The starting design is an antibody Fv set against a DUF503 family protein from Fundicoccus ignavus. Its heavy chain (HC) lays CDR-H2 and a long CDR-H3 across a target helix and the strand that follows it, while its light chain (LC) meets the beginning of that strand.

Target: MVMQMFVIAVRIELIIDEAFSLKDKRSIVKSMLVKLQQKFKLSGAEVDRLDQVNAATIGLAIVANDLRYAQSVLQKAVNFIDISYPIEIISIEWLDGVGEYD

Starting design: VH: EVQLVESGGGVVQPGGSLRLSCAASGFTFSDHAMHWVRQAPGKGLEWVSVITAEGGFTYYADSVKGRFSISRDDSKNSLYLQMNSLRTEDTALYYCAKYLFQVSFRNNSYYEALDVWGQGTTVTVSS VL: QSVLTQPPSASGTPGQRVTISCSGSSSNIGRYSVNWYQQLPGTAPKLLIYSNNKRPSGVPDRFSGSKSGTSASLAISGLQSEDEADYYCAALGGIKSWVFGGGTKLTVL

Structure prediction before any mutation:
């Protein structure tokens, strides 16, 4: 029997409204990533724009045995960011290059 | 069924205060940002305020900033608007509205809307 | 004065096609998607169109929307007497803040 394993990721470009210093921005991003891990059990990091006060690039990833489930969790995670934080999502890139095992 | 029911409207004098409530049912209230929108008699819609989920962040229209305070109690599925230093131009029907944000994998798109509105509660500010 | 500009009124006869325009700027319609709301007399606004041209469940396909640049349009084909209402366009005008058109009163003759 071939076991199905999916690893999917999303890259999200954000504008952050309530940041007045790099310290403020990093505090918001850290809070966001901690809550995403706690709520959705996913991996997350700030992956670009680390030195910008009002912008961040966030990467999120999940491993699952069902592609639709994995996509649903990532959709809910992105929704959670938008509804919970003083941010604007300006782009979302789904990273499809992660394979399944045979 | 998703429902929003506003209450707490009334007649007050200029400079007075009033607290509006919005009771929510039929959805997971804590998973949604919530808005107040008002409509003066015979006029159009005017956005008033928003509170994000988890109660973290609030925004206000310039016309009410410093006088109005939005809050929520997720344990009671309730949204509130505290209105202080009321003016005659605050006279309106006040709606609460549910914020919807959705992401689509198919086309890397997302959309937002105020998808469900209550019936409103009337605030009249007059001498 | 509303941030988005709509004609104050529109009219048509049953079966006709009517369009309602909405004009904004680069900071709202030019950047964000457009929603449309229907407000029947004495009732709350109801979401009619979202994401420029999508219909919520239960909205007839005779309602359609479009967006071009900083302008948007609502079209109603096969006009019916129950379509008599006020129609508002809306978009975000900044992070989590909404702007509305002044509304268009549609009369079905």
């Amino acid at each position: 029997m071939v076991m199905q394993m999916f690893v999917i990721a999303v890259r999200i470009e954000l504008i952050i409204d309530e940041a007045f210093s790099l310290k403020d921005k990093r505090s918001i991003v850290k809070s966001m990533l901690v809550k995403l891990q706690q709520k959705f059990k996913l991996s997350g990091a700030e992956v670009d724009r680390l030195d910008q006060v009002n912008a961040a690039t966030i990467g999120l990833a999940i491993v699952a045995n069902d592609l639709r489930y994995a996509q649903s969790v990532l959709q809910k995670a992105v929704n959670f960011i938008d509804i919970s934080y003083p941010i604007e999502i300006i782009s979302i890139e789904w990273l499809d290059g992660v394979g399944e095992y045979d | 069924e998703v429902q929003l029911v506003e209450s707490g409207g009334g007649v007050v004098q200029p400079g007075g205060s009033l607290r509006l409530s919005c009771a929510a049912s039929g959805f997971t209230f804590s998973d949604h940002a919530m808005h107040w929108v008002r409509q003066a008699p015979g006029k159009g819609l005017e956005w008033v305020s928003v509170i994000t989920a988890e109660g973290g962040f609030t925004y206000y229209a310039d016309s009410v900033k410093g006088r109005f305070s939005i809050s929520r109690d997720d344990s009671k599925n309730s949204l509130y608007l505290q209105m202080n230093s009321l003016r005659t131009e605050d006279t309106a029907l006040y709606y609460c509205a549910k914020y919807l944000f959705q992401v689509s994998f198919r086309n890397n798109s997302y959309y937002e809307a105020l998808d469900v509105w209550g019936q409103g509660t009337t605030v009249t500010v007059s001498s | 004065q509303s941030v988005l500009t709509q004609p104050p009124s529109a009219s048509g006869t049953p079966g006709q096609r009517v369009t309602i325009s909405c004009s904004g700027s680069s900071s709202n319609i030019g950047r964000y998607s457009v929603n449309w709301y229907q407000q029947l007399p004495g009732t709350a606004p109801k979401l009619l169109i979202y994401s420029n041209n999508k219909r919520p469940s239960g909205v007839p396909d005779r309602f359609s929307g479009s967006k071009s640049g900083t302008s948007a349009s609502l079209a109603i084909s096969g006009l019916q007497s129950e379509d008599e209402a006020d129609y508002y366009c809306a978009a975000l005008g900044g992070i989590k803040s909404w702007v509305f058109g002044g509304g268009t009163k549609l009369t079905v003759l």

All structures and outcomes here are computed, with effects on binding assessed from models of the complex and not measured. Numbering runs sequentially along each chain and follows no antibody scheme. Binder residues are marked HC or LC, and unmarked residues belong to the target.

Near the end of the helix, HC Thr52 and HC Ala53 rest on Ile83, and HC Glu54 forms a salt bridge with nearby Lys35. HC Phe57 covers Glu18, Tyr85 and Pro86. HC Phe101, HC Val103 and HC Phe105 lie between helix and strand, and HC Tyr110 hydrogen-bonds to the backbone of Ile89. Two target acids have polar partners: Asp82 meets HC Tyr99 and LC Lys96, and Glu88 meets LC Arg31 and LC Tyr32.

## Variant 1

What does HC Thr52→Glu do in CDR-H2?

Result: It is predicted to be very harmful. The threonine sits against Ile83 and Ser84, but with glutamate the complex cannot be modelled reliably, so there are no new contacts to compare. A plausible reason is that a charged group pays heavily for losing water in this close-packed spot. The starting design is kept.

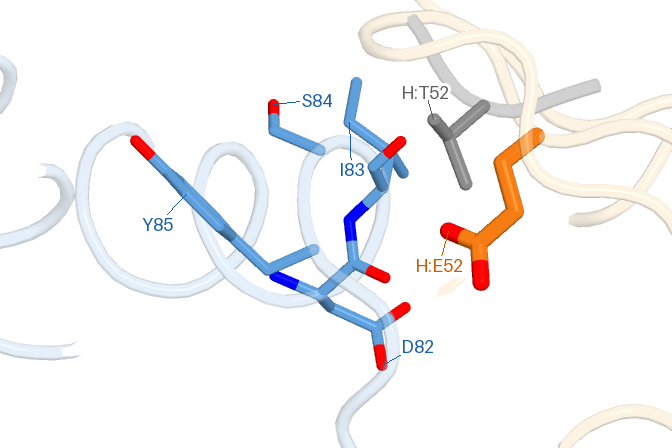
HC Thr52→Glu, with the old side chain in gray, the new one in orange, and target Asp82, Ile83, Ser84 and Tyr85 in blue. Each close-up shows one of several predicted models, with close polar atoms joined by dashes; the description keeps to bonds found in a majority of the models.

## Variant 2

HC Phe105→Tyr adds a hydroxyl to a ring in CDR-H3. How does the design fare?

Result: The change is predicted to be helpful. Tyrosine keeps the packing that phenylalanine has against Gln71, Gln75 and Trp94, and adds a hydrogen bond to Asp96. Its backbone also bonds to Gln75, while the backbone of HC Val103 switches from Gln75 to Asn79. The hydroxyl probably helps by reaching a polar partner without sacrificing the ring's fit. This variant becomes the best design so far.

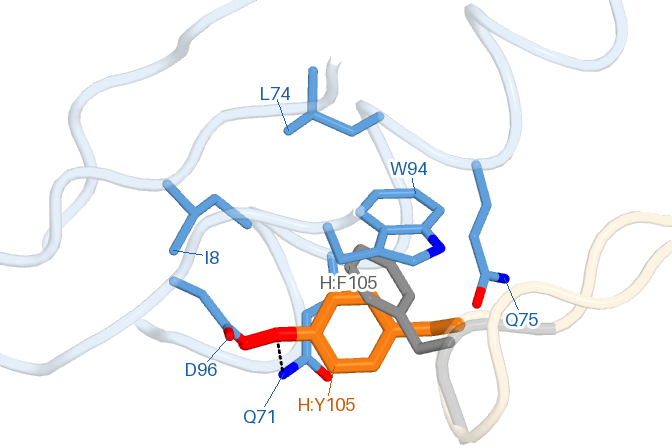
HC Phe105→Tyr among target Gln71, Gln75, Trp94 and Asp96.

## Variant 3

What follows when HC Arg106→Gly removes the next side chain along the loop?

Result: The prediction is that it helps. Arginine has no consistent partner on the target, and glycine only grazes Trp94. Elsewhere, HC Val103 loses its backbone bond to Asn79, and HC Glu112 comes close to the like-charged Asp82. These contacts do not explain the gain, though glycine may let the loop bend more comfortably. The change is carried forward with HC Tyr105.

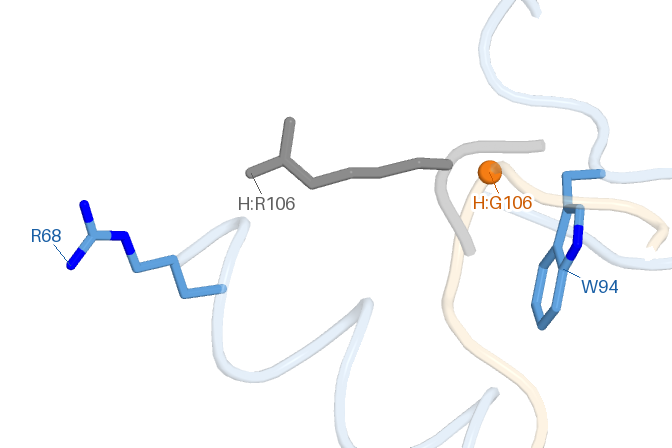
HC Arg106→Gly near target Arg68 and Trp94.

## Variant 4

What is the effect of a neighbouring glycine, HC Asn107→Gly?

Result: This one is predicted to be harmless, about level with the best design so far. Either residue hydrogen-bonds to Trp94 through its own backbone, which suggests that the asparagine side chain contributes little. HC Asn107 stays.

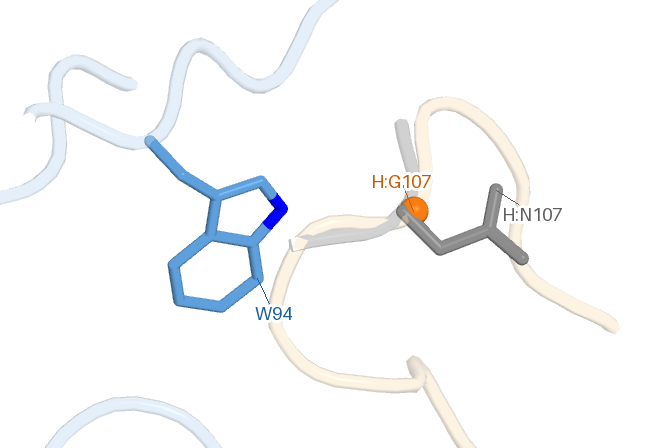
HC Asn107→Gly beside target Trp94.

## Variant 5

HC Thr52→Leu + HC Val103→Ser makes a CDR-H2 site more hydrophobic and a CDR-H3 site more polar. What is the net effect?

Result: Together they are predicted to be helpful. Leucine gives up the hydrogen bond that threonine makes to the Ser84 backbone in the best design so far, but extends the packing from Ser84 to Tyr85. Serine trades valine's contacts with Val78 and Trp94 for hydrogen bonds to the Gln75 backbone and to Asn79, the latter through both its side chain and its backbone. HC Tyr110 also settles against Ile92.

Leucine plausibly suits the aromatic neighbour and serine the polar side of the helix, but this variant cannot divide the credit. Both are carried forward.

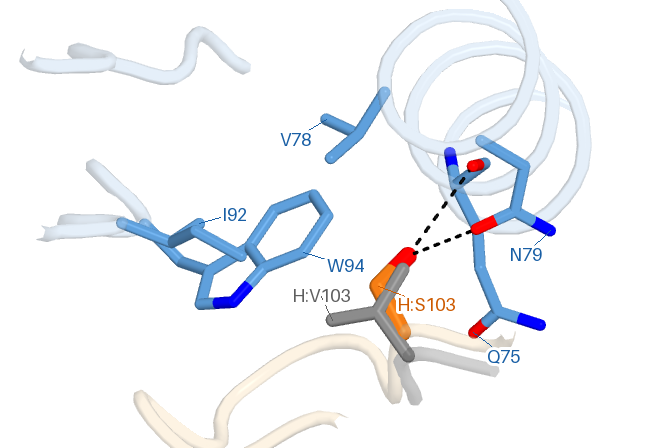
HC Val103→Ser with target Gln75, Val78, Asn79, Ile92 and Trp94.

## Variant 6

How does the design respond to HC Asp31→Ile + HC Tyr99→Phe, in CDR-H1 and CDR-H3?

Result: The pair is predicted to be harmful. Aspartate's salt bridge with Lys39 gives way to a glancing contact between isoleucine and Ile83. Phenylalanine still lies against Ile83 but lacks the hydroxyl that bonds to Asp82. Each change takes a partner away from a target charge, so either could account for the decline. Neither is kept.

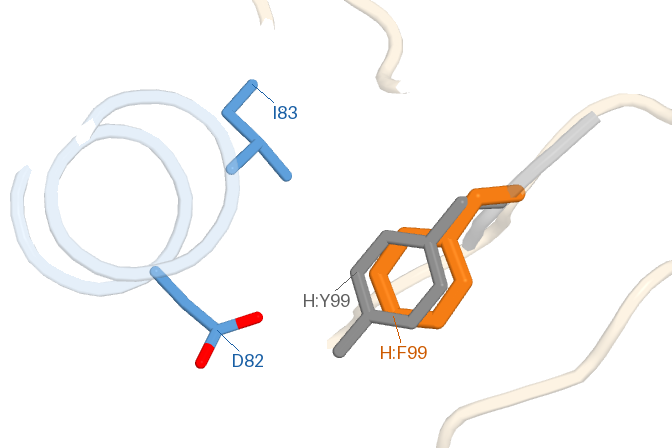
HC Tyr99→Phe next to target Asp82 and Ile83.

## Variant 7

Does a hydroxyl on a CDR-H2 ring, HC Phe57→Tyr, make a difference?

Result: It is predicted to be harmless, with no clear gain. Both rings rest on Tyr85 and Pro86, and the hydroxyl finds no hydrogen-bond partner on the target. Farther away, HC Tyr105 adds packing against Asp96. The ring seems to be the useful part, and HC Phe57 remains.

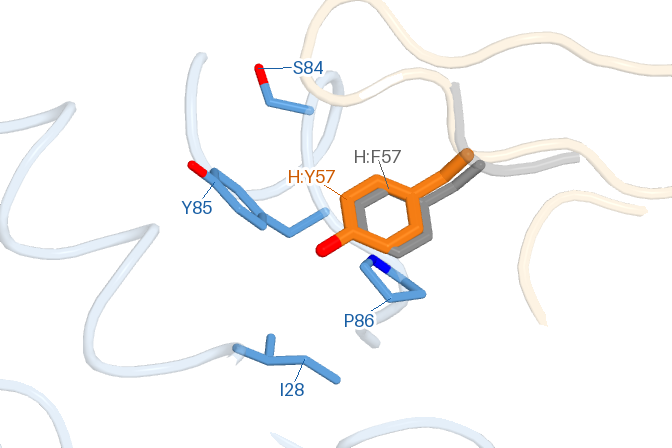
HC Phe57→Tyr with target Ile28, Ser84, Tyr85 and Pro86.

## Variant 8

What if the same tyrosine comes with a shorter acid, in HC Glu54→Asp + HC Phe57→Tyr?

Result: The predicted effect is neutral. Glutamate forms a salt bridge with Lys35 and leans on Phe80 and Ser84, whereas aspartate only just reaches Lys35. Tyrosine retains Tyr85 and Pro86 and adds contact with Glu18. The salt bridge appears dispensable in this setting, perhaps because water competes for both charges. The best design so far is unchanged.

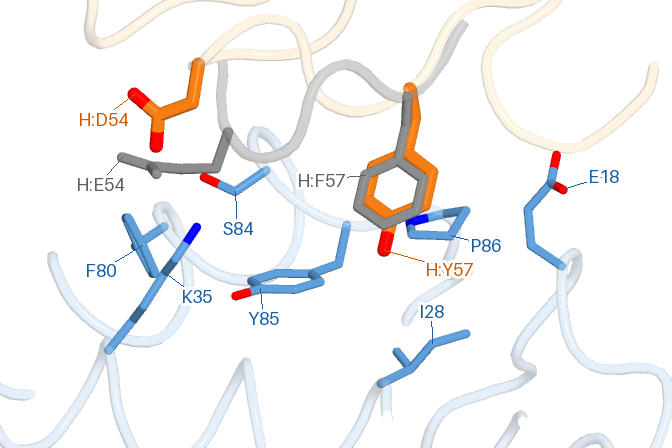
HC Glu54→Asp + HC Phe57→Tyr amid target Glu18, Lys35, Phe80, Tyr85 and Pro86.

## Variant 9

HC Phe57→Arg + HC Ser103→Asp puts a charge in each of two loops. What comes of it?

Result: The combination is predicted to be severely harmful. The original residues supply packing on Tyr85 and Pro86 and hydrogen bonds to Gln75 and Asn79. With the replacements, the binder has no dependable placement on the target. Losing the ring, pressing an acid against the helix, or both could be responsible. The pair is dropped.

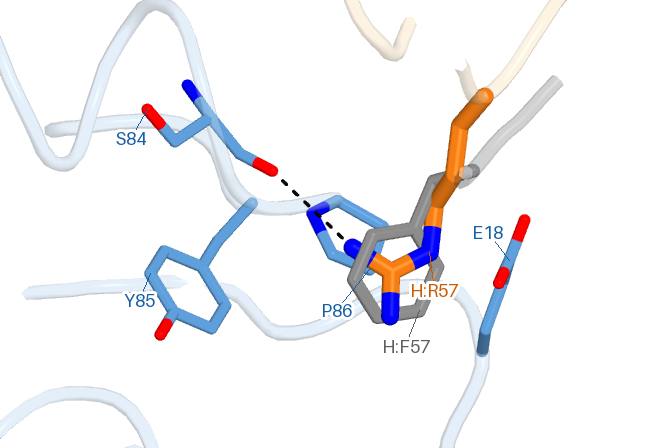
HC Phe57→Arg near target Glu18, Ser84, Tyr85 and Pro86.

## Variant 10

What does LC Pro56→Ala do in CDR-L2?

Result: The swap is predicted to be harmless. Neither residue makes lasting contact with the target, which probably explains the indifference. LC Ile95 loses its contact with Ile87 at no evident cost. The proline is retained.

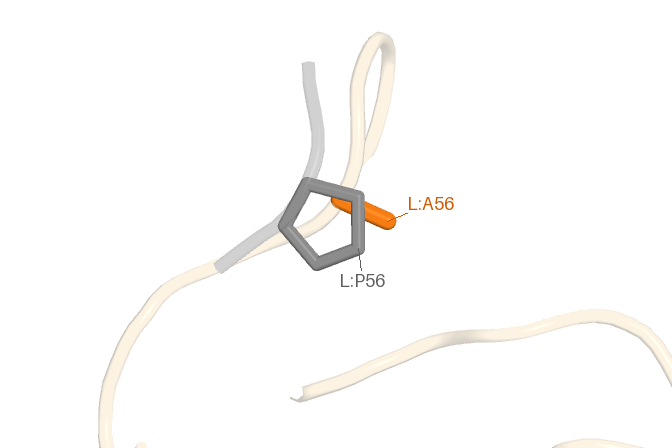
LC Pro56→Ala, with no target residue close enough to be drawn.

## Variant 11

HC Ser103→Val + LC Ser97→Ile restores the original valine and alters CDR-L3. How does this compare?

Result: It is predicted to be about as good as the best design so far. Valine exchanges serine's hydrogen bonds for packing against Val78, which HC Phe101 now touches too. LC position 97 has no steady partner either way. HC Tyr110 loses Ile92, and LC Lys96 loses its bond to the Ile87 backbone.

HC position 103 thus seems to accept either small side chain. That hints that HC Leu52 matters in variant 5, although the accompanying LC change leaves this uncertain. Both serines stay.

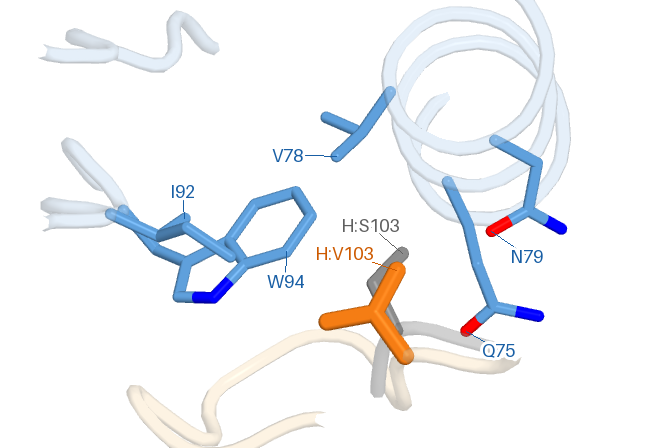
HC Ser103→Val among target Gln75, Val78, Asn79, Ile92 and Trp94.

## Variant 12

What happens when two interface phenylalanines are replaced, in HC Phe57→Gln + HC Phe101→Tyr?

Result: A strongly harmful effect is predicted. Glutamine keeps Pro86 but loses Tyr85, and the new tyrosine keeps Asn79 and Asp82 but loses Ile89. HC Tyr110 gives up its bond to the Ile89 backbone and its packing on Ile92, and HC Tyr59 no longer bonds to Asp17, though LC Ile95 gains Pro86. The extra hydroxyl may disturb the fit of CDR-H3 against the strand, but its effect cannot be separated from the loss of the CDR-H2 ring. Neither change is adopted.

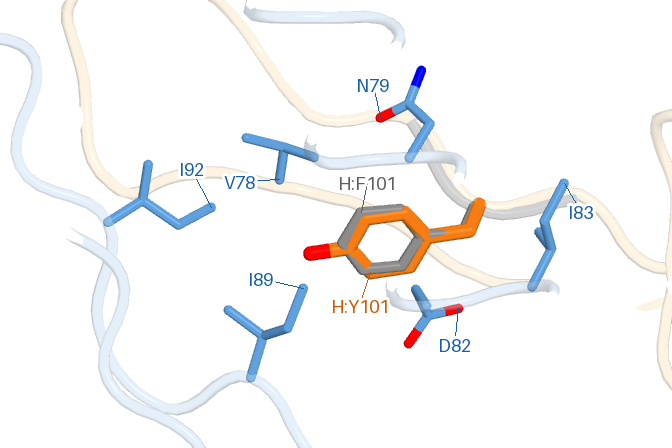
HC Phe101→Tyr with target Val78, Asn79, Asp82, Ile89 and Ile92.

## Variant 13

How does HC Gly56→Asp + HC Tyr111→Ile, in CDR-H2 and CDR-H3, turn out?

Result: These changes are predicted to be harmless. Neither original residue engages the target consistently, nor does the isoleucine, but aspartate forms a salt bridge with Lys35. HC Ala53 gains contact with Ser84 and HC Phe101 with Val78. Against that, HC Asp31 loses its bridge to Lys39 and HC Glu54 leaves Ser84. The gains and losses may simply cancel, and the pair is not carried forward.

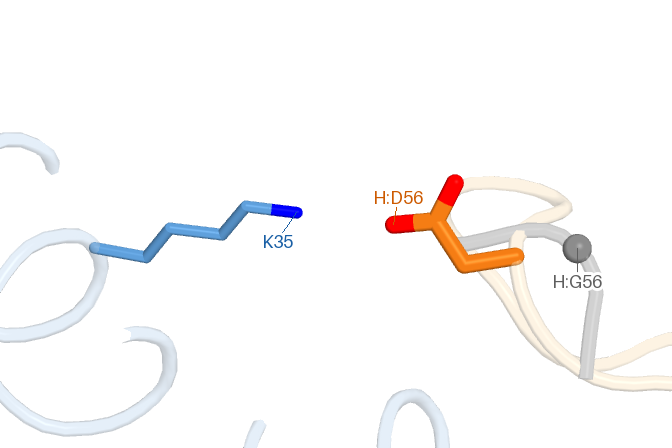
HC Gly56→Asp beside target Lys35.

## Variant 14

HC Phe101→Leu exchanges an aromatic side chain for a branched aliphatic one. What is the outcome?

Result: This single change is predicted to be very harmful. Phenylalanine spans Asn79 and Asp82 on the helix and Ile89 on the strand, while leucine reaches only Asp82. LC Lys96 adds packing on Asp82, but the links from HC Asp31 to Lys39, HC Tyr59 to Asp17 and HC Ser103 to the Gln75 backbone disappear. Such widespread losses suggest that the ring helps seat the whole binder, and that hydrophobicity alone cannot replace its size and shape. HC Phe101 stays.

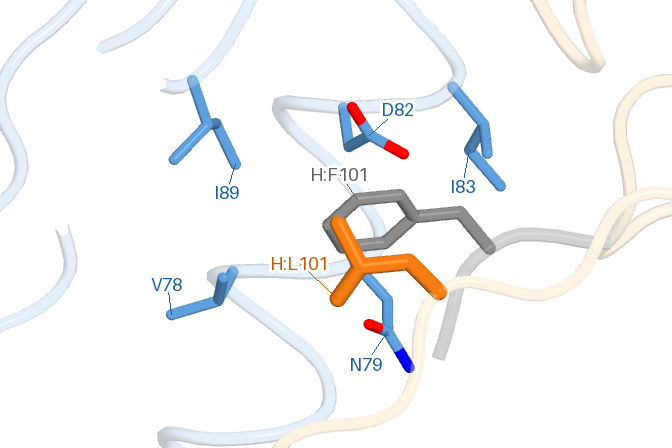
HC Phe101→Leu among target Val78, Asn79, Asp82, Ile83 and Ile89.

## Variant 15

Does the choice of basic residue in CDR-L1 matter, as in LC Arg31→Lys?

Result: Lysine is predicted to be harmless. It forms a salt bridge with Glu88 just as arginine does, so either positive group seems to serve. Elsewhere, HC Tyr105 gains packing on Asp96 and LC Ile95 loses Ile87. The arginine is kept.

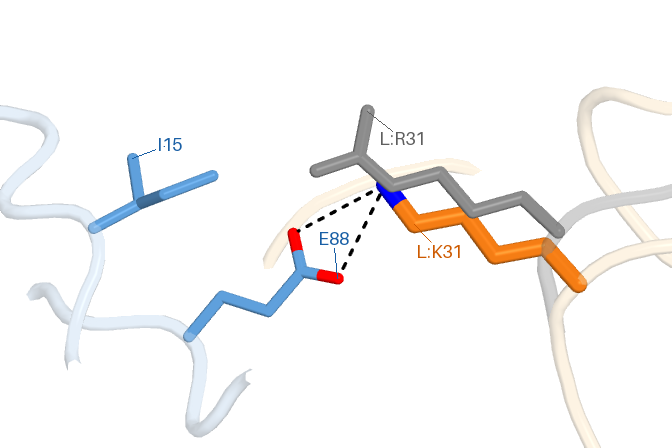
LC Arg31→Lys near target Ile15 and Glu88.

## Variant 16

What does HC Phe57→Glu do on its own?

Result: It is predicted to be harmful. Glutamate touches Pro86 but loses the ring's contact with Tyr85. HC Leu52 comes off Ser84, and the links from HC Asp31 to Lys39 and HC Tyr59 to Asp17 break. New CDR-H3 contacts with Asp82 and the backbones of Ile90 and Trp94 apparently do not compensate. Taken with the other changes at this position, the result suggests that this target loop prefers a flat aromatic face to a flexible polar chain. The change is dropped.

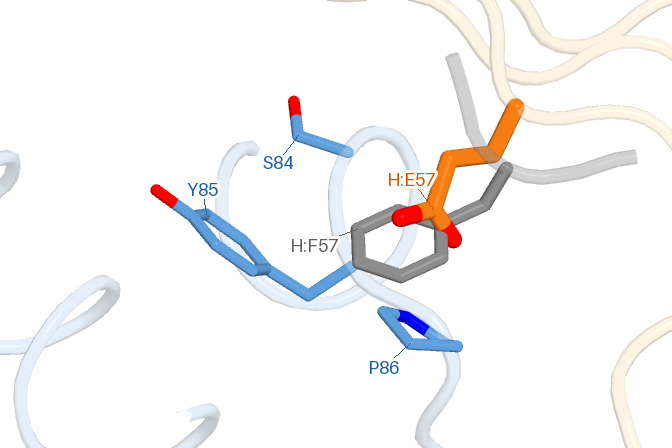
HC Phe57→Glu next to target Ser84, Tyr85 and Pro86.

## The final design

The best design overall is variant 5, which carries HC Thr52→Leu + HC Val103→Ser + HC Phe105→Tyr + HC Arg106→Gly. It is predicted to be far better than the starting design, and its interface is modelled with confidence.

Final design: VH: EVQLVESGGGVVQPGGSLRLSCAASGFTFSDHAMHWVRQAPGKGLEWVSVILAEGGFTYYADSVKGRFSISRDDSKNSLYLQMNSLRTEDTALYYCAKYLFQSSYGNNSYYEALDVWGQGTTVTVSS VL: QSVLTQPPSASGTPGQRVTISCSGSSSNIGRYSVNWYQQLPGTAPKLLIYSNNKRPSGVPDRFSGSKSGTSASLAISGLQSEDEADYYCAALGGIKSWVFGGGTKLTVL

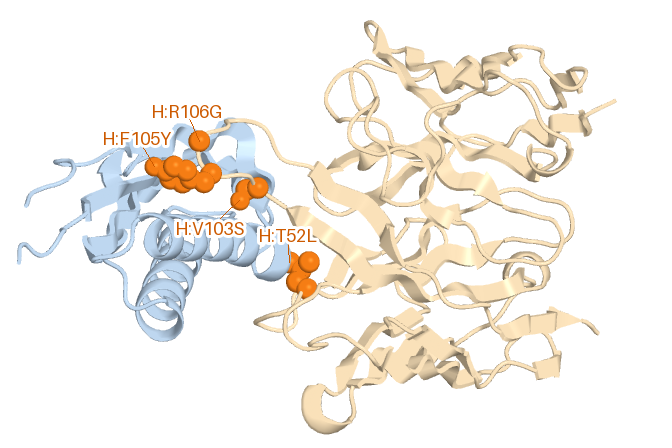
The whole final complex, with the target in pale blue, the binder in pale orange, and side chains that differ from the start as orange spheres.

## What this target wants

The predictions favor aromatic rings at the core of the interface: phenylalanine at HC 101 between helix and strand, phenylalanine or tyrosine at HC 57 over Tyr85 and Pro86, and tyrosine at HC 105, where the hydroxyl reaches Asp96. Around these they favor an uncharged residue such as leucine at HC 52, a small serine or valine at HC 103, and glycine over arginine at HC 106.

The favored design also gives the target's charges partners. Asp82 has HC Tyr99 and LC Lys96, Lys39 has HC Asp31, and Glu88 takes either arginine or lysine at LC 31. Variants that add or remove a salt bridge to Lys35 show little predicted difference, as do those that alter side chains away from the target.

The predictions argue against glutamate at HC 52 or HC 57 and leucine at HC 101. They also disfavor making HC 31 and HC 99 nonpolar together, pairing HC Arg57 with HC Asp103, and pairing HC Gln57 with HC Tyr101, although the share of each change in those pairs is unknown.